Q: Which surface of the target does the binder cover? These are the starting sequences.

Target: MKIFYTCDYCGQAIDTIEVDQVDEARFGFDCLTAEERETLIRVDSLTNTMFVQSLCDACIERLGLDDGDLPAARHIWPVH

Binder, a 78-residue minibinder: QNRKEKLIRKLKRFMKMMFKIAKRIKKSGGSDKELEKEKKLYILQIRFLIRLMLKNGMREEVKEMLKEFGRNFRKILQ

Computed backbone of the complex, before any changes:
């Protein structure tokens, strides 16, 4: 299954992954109410694709969530 | 309130797992493709969970957890 992540705030593509199965607990989908599942997740069974509304680094910065503790928005996460 | 605690515990677990993977990648010199894929998955799941927590009015909790995340990340980079 292909999983396409986009930012719920700005609409930018974040990343795409392929997995054999979606383990709900591993992906954090087991924490969702029915309304949140409908709002944040869509599945297209014809293409075997899942679309997930998430949050990009730019919007994390714009929303003030990093509060200046990280060096720059692009360094919020460990990178190689 | 019970739900907010569940979300916080889940995010802490994902952050902990991501840091374990980041330490292993640093030790391996960054050559392990499976570890890089696993790190990518945890980062995506962390971003999703942050979005979910914001939808639930947990802005201050997210800010505190990202502050802790940043401190621990800087230690890993040393």

A: The target is an anti-sigma-F factor Fin family protein from Selenomonadales. The binder's second helix lies across its strands and a hydrophobic patch formed by Phe29, Leu32, Leu40 and Val52, with acidic residues nearby. The first helix meets the target around Cys31, and the third covers the loop holding Leu65. All structures and binding changes here are computed predictions, unconfirmed by measurement.

Q: The starting design is the incumbent, the best so far. What happens with Ile46 to Phe and Arg51 to Gln, both in the binder's second helix?

A: The modelled interface deteriorates. Ile46 rests against the target's Trp77, whereas Phe finds no steady partner. Gln51 touches the target's Ser54 and Leu55 but gives up arginine's salt bridge to Asp8 and its packing on Tyr9. Either loss could be responsible.

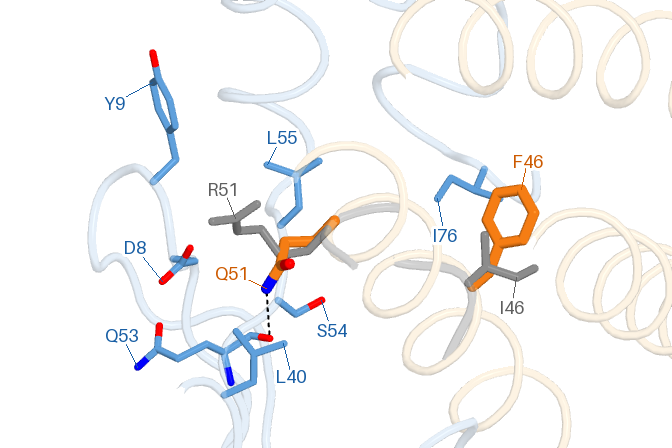
Arg51 to Gln and Ile46 to Phe near the target's Asp8, Tyr9 and Ile76, with old side chains gray, new ones orange and target residues blue. In every panel, a dashed line is a polar contact in that particular model; the text goes by what most predictions agree on, which may be fewer bonds.

Q: What about Arg3 to Asn, in the first helix?

A: Predicted binding is essentially unchanged. Arg3 hydrogen-bonds to the backbone of the target's Cys31 and forms a salt bridge with its Glu36, while the shorter Asn only grazes Cys31. Those bonds seem dispensable, perhaps because the binder's Lys6 gains a backbone hydrogen bond to the target's Asp30.

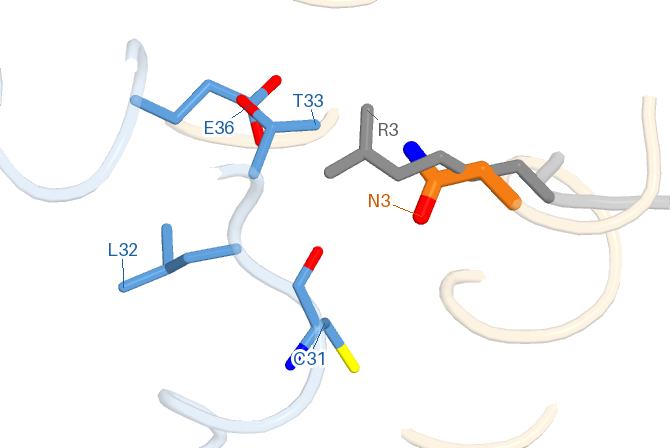
Arg3 to Asn beside the target's Cys31 and Glu36.

Q: And the binder's own Glu36 to Arg, in the second helix?

A: The design is level with the incumbent by the score. Glu only brushes the target's His80 and Arg has no lasting contact, so the charge reversal probably has little to act on.

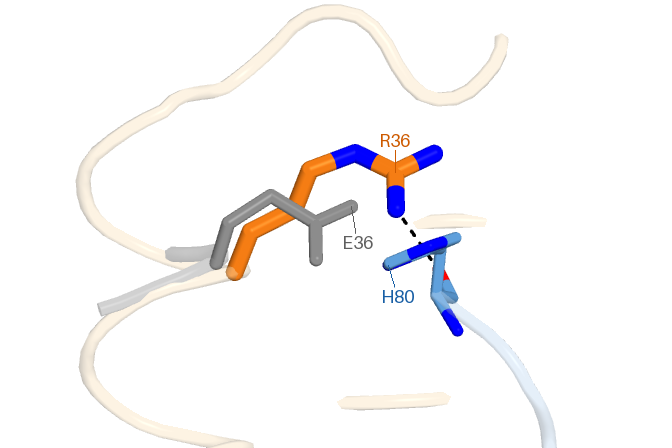
The binder's Glu36 to Arg near the target's His80.

Q: How do Gln45 to Arg and Arg51 to Leu fare, in the same helix?

A: Together they are predicted to diminish binding. Arg45 still lies against the target's Phe27 but loses glutamine's hydrogen bond to the Arg26 backbone. Leu51 packs on the target's Asp8 and Tyr9, yet cannot pair with the acid. The binder's Lys55 takes over that salt bridge, apparently without making up for the losses.

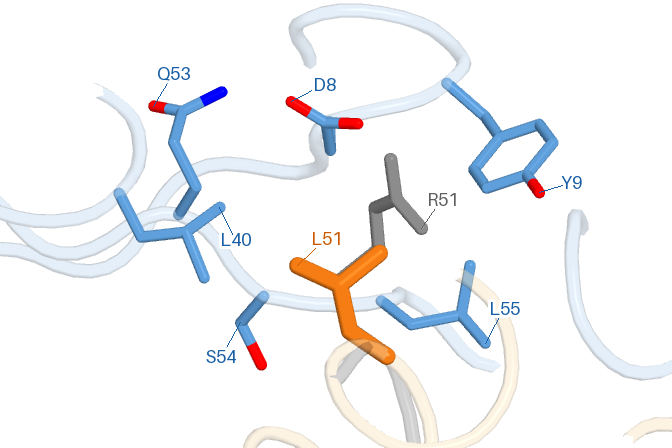
Arg51 to Leu among the target's Asp8, Tyr9, Gln53 and Ser54.

Q: What does Glu38 to Gln do, earlier in that helix?

A: The modelled interaction holds steady. The salt bridge to the target's Arg26 fades to a faint touch, which suggests that this ion pair contributes little.

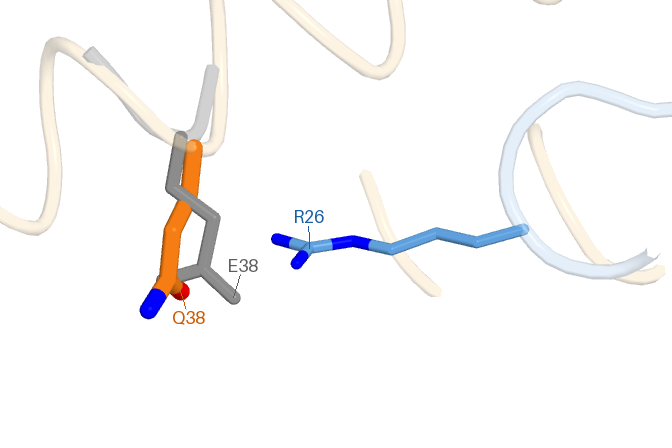
Glu38 to Gln beside the target's Arg26.

Q: And Arg47 to Lys, in the middle of the second helix?

A: The modelled interface improves, and this design becomes the incumbent. Lys keeps the salt bridge to the target's Asp57 and the packing on Trp77, leaves Ile14, and gains a backbone hydrogen bond with Ser54. The slimmer cation may fit more easily, though the contacts do not settle the reason.

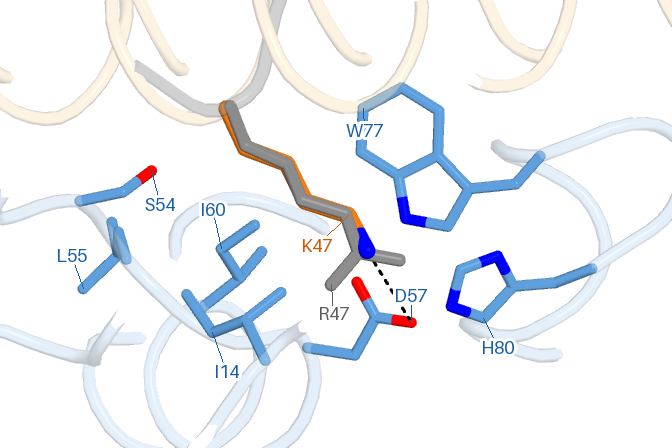
Arg47 to Lys with the target's Ile14, Ser54, Asp57 and Trp77.

Q: With Lys47 in place, what about Lys63 to Arg in the third helix?

A: It makes no real difference by the score. Arg retains the contact with the target's Leu65 and adds a hydrogen bond to the Gly64 backbone and a salt bridge to Asp67. Such bonds on a loop may gain little over bonds to water.

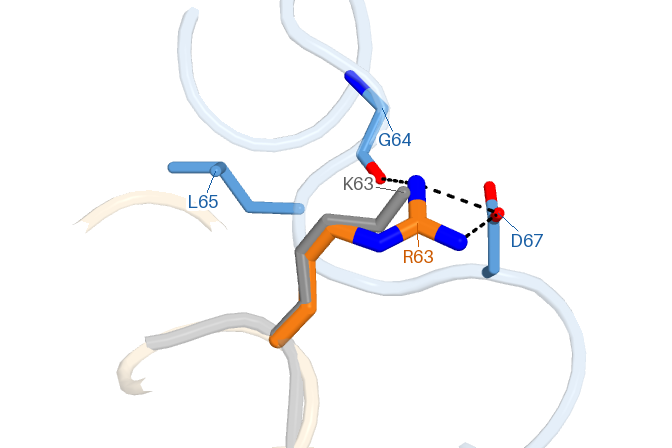
Lys63 to Arg beside the target's Gly64, Leu65 and Asp67.

Q: What comes of Phe48 to Ala, in the second helix?

A: The modelled interaction gets far weaker. The ring nestles among the target's Phe29, Leu32, Leu40 and Val52, whereas Ala preserves only the backbone hydrogen bond to Ser54. Emptying that hydrophobic pocket is the likely cost, and new hydrogen bonds elsewhere do not repay it.

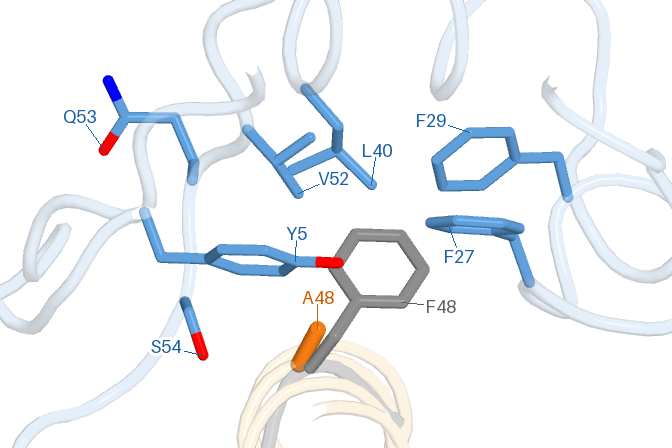
Phe48 to Ala facing the target's Phe29, Leu40 and Val52.

Q: How about Lys39 to Phe in the second helix, with Lys63 to Arg?

A: Predicted binding stays about where it is. Lys39 hardly reaches the target, while Phe packs on its Ala73 and Ile76, and Arg63 again bonds to its Gly64 backbone. However, the binder's Ile43, Ile46 and Lys47 all lose the target's Trp77, so one set of contacts may simply replace another.

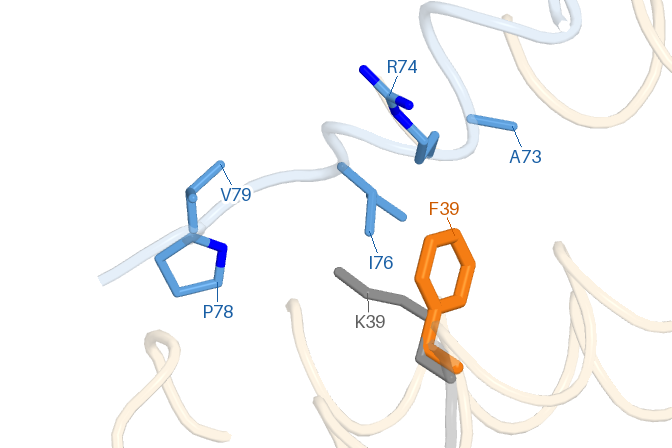
Lys39 to Phe near the target's Ala73, Ile76 and Pro78.

Q: And Gly70 to Lys with Lys75 to Arg, in the third helix?

A: The design ties with the incumbent by the score. Gly70 barely meets the target's Leu70, while Lys forms a salt bridge with its Asp66, to no evident benefit. Position 75 has no steady partner with either side chain.

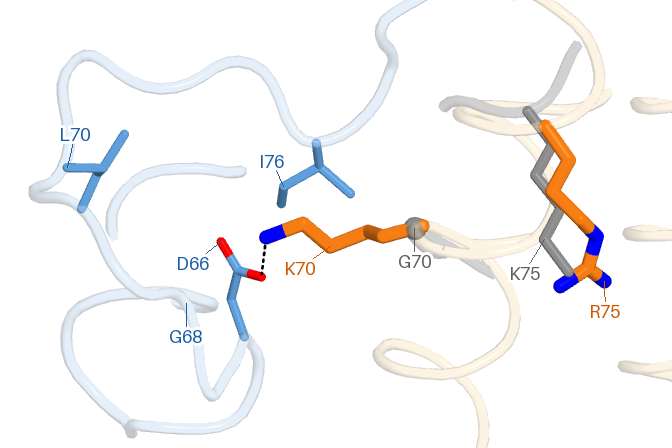
Gly70 to Lys and Lys75 to Arg, with the target's Asp66, Leu70 and Ile76.

Q: What about Arg3 to Glu, plus Leu54 to Val late in the second helix?

A: This design is inferior by the score. Glu3 loses the bonds to the target's Cys31 and Glu36, and Val54 still touches its Leu65. Since Asn3 loses the same bonds harmlessly, the cause may be a negative charge near the target's Glu36, or valine's smaller size and poorer fit to a helix.

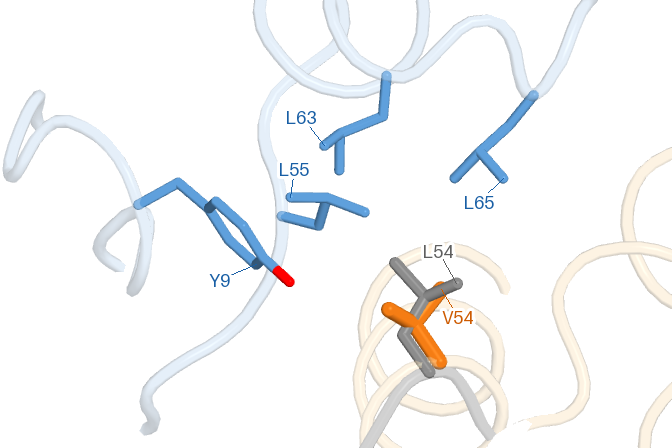
Leu54 to Val near the target's Leu55, Leu63 and Leu65.

Q: What happens with Arg51 to His and, in the third helix, Phe73 to Met?

A: The pair is predicted to boost binding, and both edits join the incumbent. His51 swaps the salt bridge to the target's Asp8 for a hydrogen bond, keeps Tyr9 and Ser54, and adds Leu55. Unlike Gln or Leu here, it both bonds to the acid and packs on the tyrosine, which may suit this site. The flexible Met73 trades the target's Pro78 for Ala73 and Ile76, so the credit cannot be assigned to either edit alone.

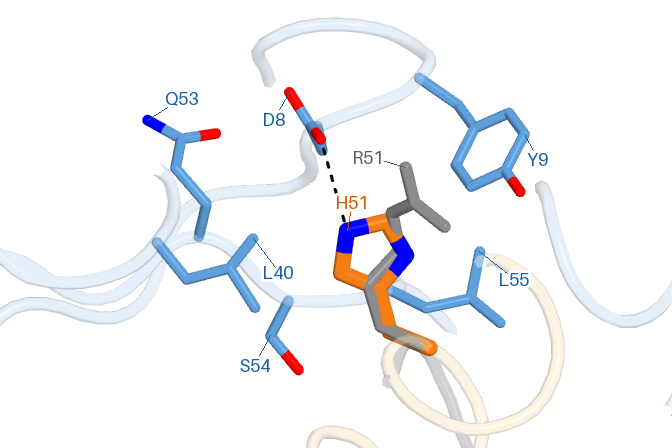
Arg51 to His among the target's Asp8, Tyr9, Ser54 and Leu55.

Q: And Leu49 to Met in the second helix, with Gly70 to Lys?

A: The modelled interaction gets stronger, so both edits are carried forward. Leu49 has no steady contact, and Met just reaches the target's Gly28 and Cys31. Where Gly70 only skims the target's Asp69, Lys forms a salt bridge with it and hydrogen-bonds to the Asp66 backbone. The binder's Met73 also settles on the target's Pro78. Lys70 brings no gain in its earlier pairing, so the benefit may depend on Met49 or on the edits adopted since.

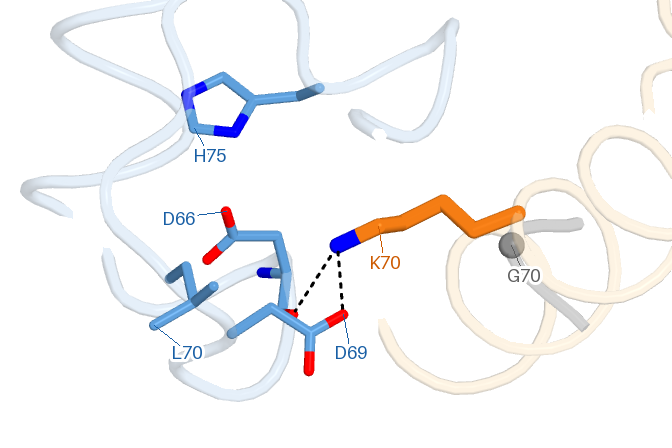
Gly70 to Lys beside the target's Asp66 and Asp69.

Q: What does Ser31 to Arg, in the loop after the first helix, do alongside Lys63 to Arg?

A: The modelled interface neither improves nor deteriorates. Neither residue at 31 engages the target. Arg63 keeps the target's Leu65 and adds the Gly64 hydrogen bond, again without a visible return.

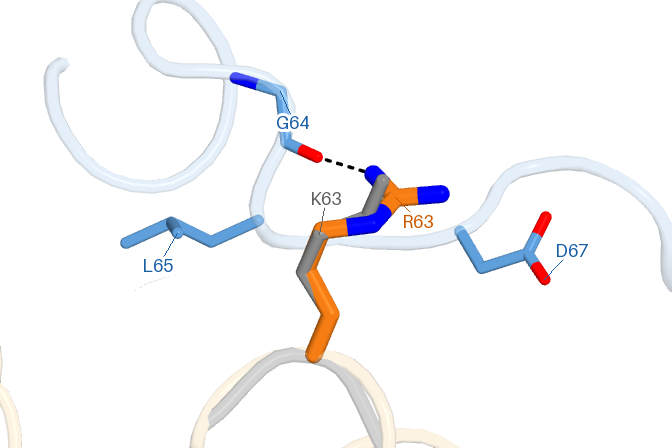
Lys63 to Arg with the target's Gly64, Leu65 and Asp67.

Q: And Gly30 to Phe in that loop, with Lys67 to Arg in the third helix?

A: Little changes in predicted binding. Position 30 has no stable contact before or after, and Arg67 loses only a glancing touch with the target's Asp67. Both positions appear peripheral.

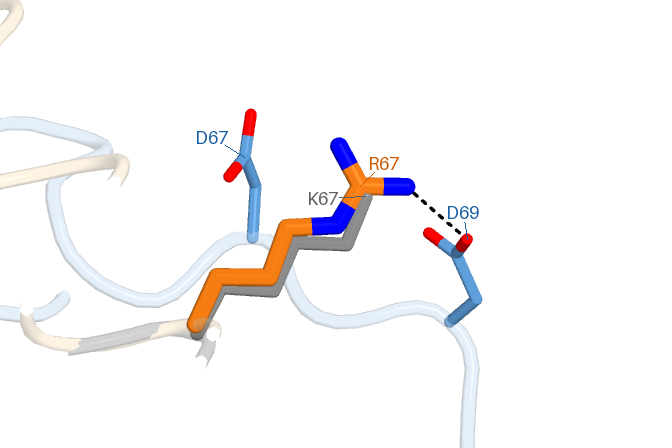
Lys67 to Arg near the target's Asp67 and Asp69.

Q: How do Leu44 to Ile in the second helix and Leu77 to Tyr at the end of the third fare?

A: They are predicted to diminish binding. Leu44 covers Tyr5, Asp15 and Ile17 on the target's strands. The differently branched Ile misses Ile17, as does the binder's Lys40 in this design. The bulkier, more polar Tyr77 loses leucine's contact with the target's Pro78. Poorer packing at either site could explain the result.

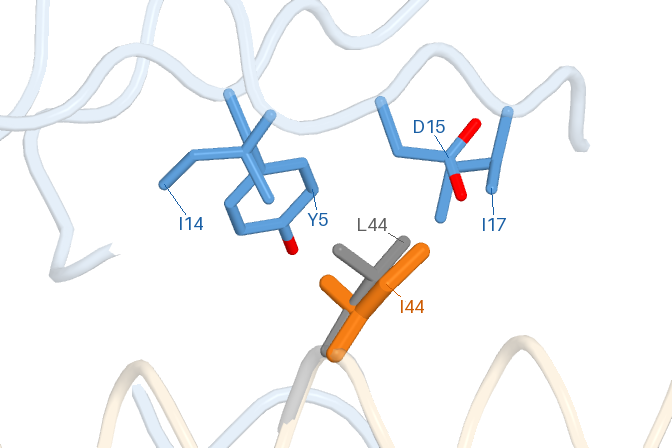
Leu44 to Ile against the target's Tyr5, Asp15 and Ile17.

Q: What about Glu38 to Gln on this incumbent?

A: The two designs are comparable by the score. Glu38 now barely reaches the target's Arg26 and Gln has no steady contact, so there seems little to lose.

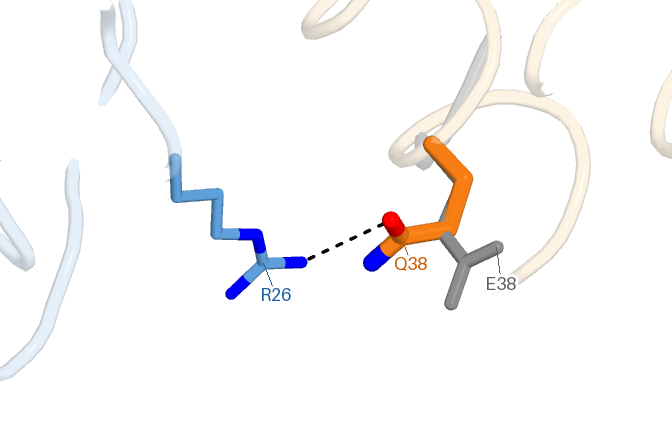
Glu38 to Gln near the target's Arg26.

Q: And Arg3 to Tyr with Phe48 to Tyr?

A: The modelled interface deteriorates. Tyr3 keeps the hydrogen bond to the target's Cys31 backbone, packs on Thr33, and hydrogen-bonds to Glu36 in place of the salt bridge. Tyr48 bonds to the target's Gly28 backbone and retains Phe29 and Val52, but loses Leu32 and Leu40. A hydroxyl that shifts the ring within its hydrophobic pocket is a plausible cause, though the edit is not tested alone.

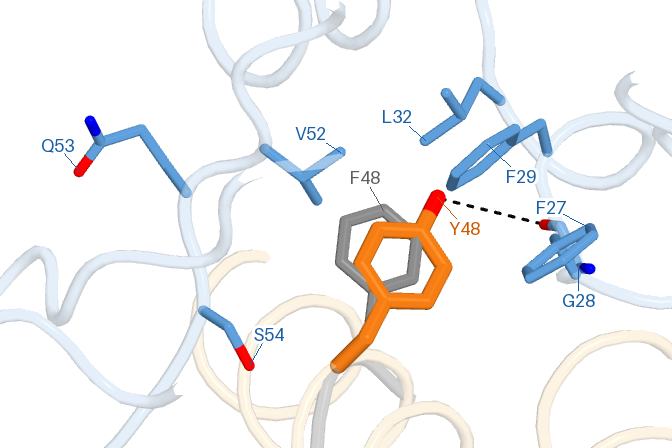
Phe48 to Tyr with the target's Gly28, Phe29, Leu32 and Val52.

Q: Which design is best overall?

A: It is the one carrying Arg47 to Lys, Leu49 to Met, Arg51 to His, Gly70 to Lys and Phe73 to Met. It is far superior to the start by the score, and its interface is predicted with confidence.

Final binder: QNRKEKLIRKLKRFMKMMFKIAKRIKKSGGSDKELEKEKKLYILQIKFMIHLMLKNGMREEVKEMLKEFKRNMRKILQ

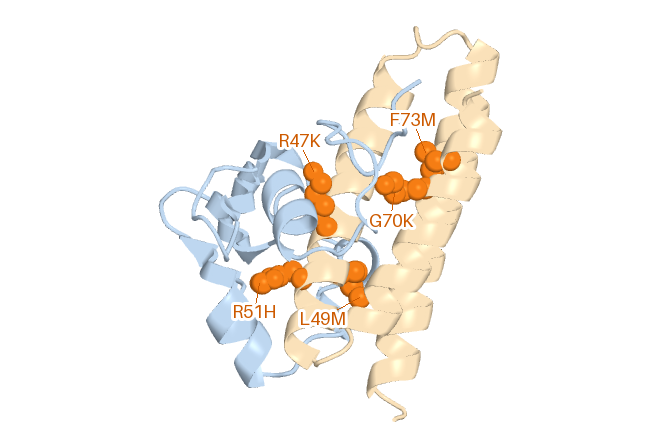
The whole final complex, with the target pale blue, the binder pale orange and side chains that differ from the start as orange spheres.

Q: What does this target want from a binder?

A: The predictions favor a hydrophobic core on the second helix, above all Phe48 in the pocket of the target's Phe29, Leu32, Leu40 and Val52, with Leu44 over the strands. Beside that core, they favor Lys47 facing the target's Asp57 and, from a paired edit, His51 bonding to its Asp8 while packing on Tyr9. Leu54 and the third helix cover the target's Leu65, while Met73 and Leu77 supply nonpolar contact with its Pro78. Lys70, adopted together with Met49, offers a positive charge to the target's acidic loop.

The clearest thing to avoid is shrinking Phe48 to Ala. With less certainty, since they come in pairs, the predictions disfavor Tyr at 48 or 77, beta-branched residues at 44 or 54, Phe at 46, Arg at 45, Gln or Leu at 51, and an acid at 3. Extra polar contacts at the rim, such as those of Arg63, bring no predicted gain.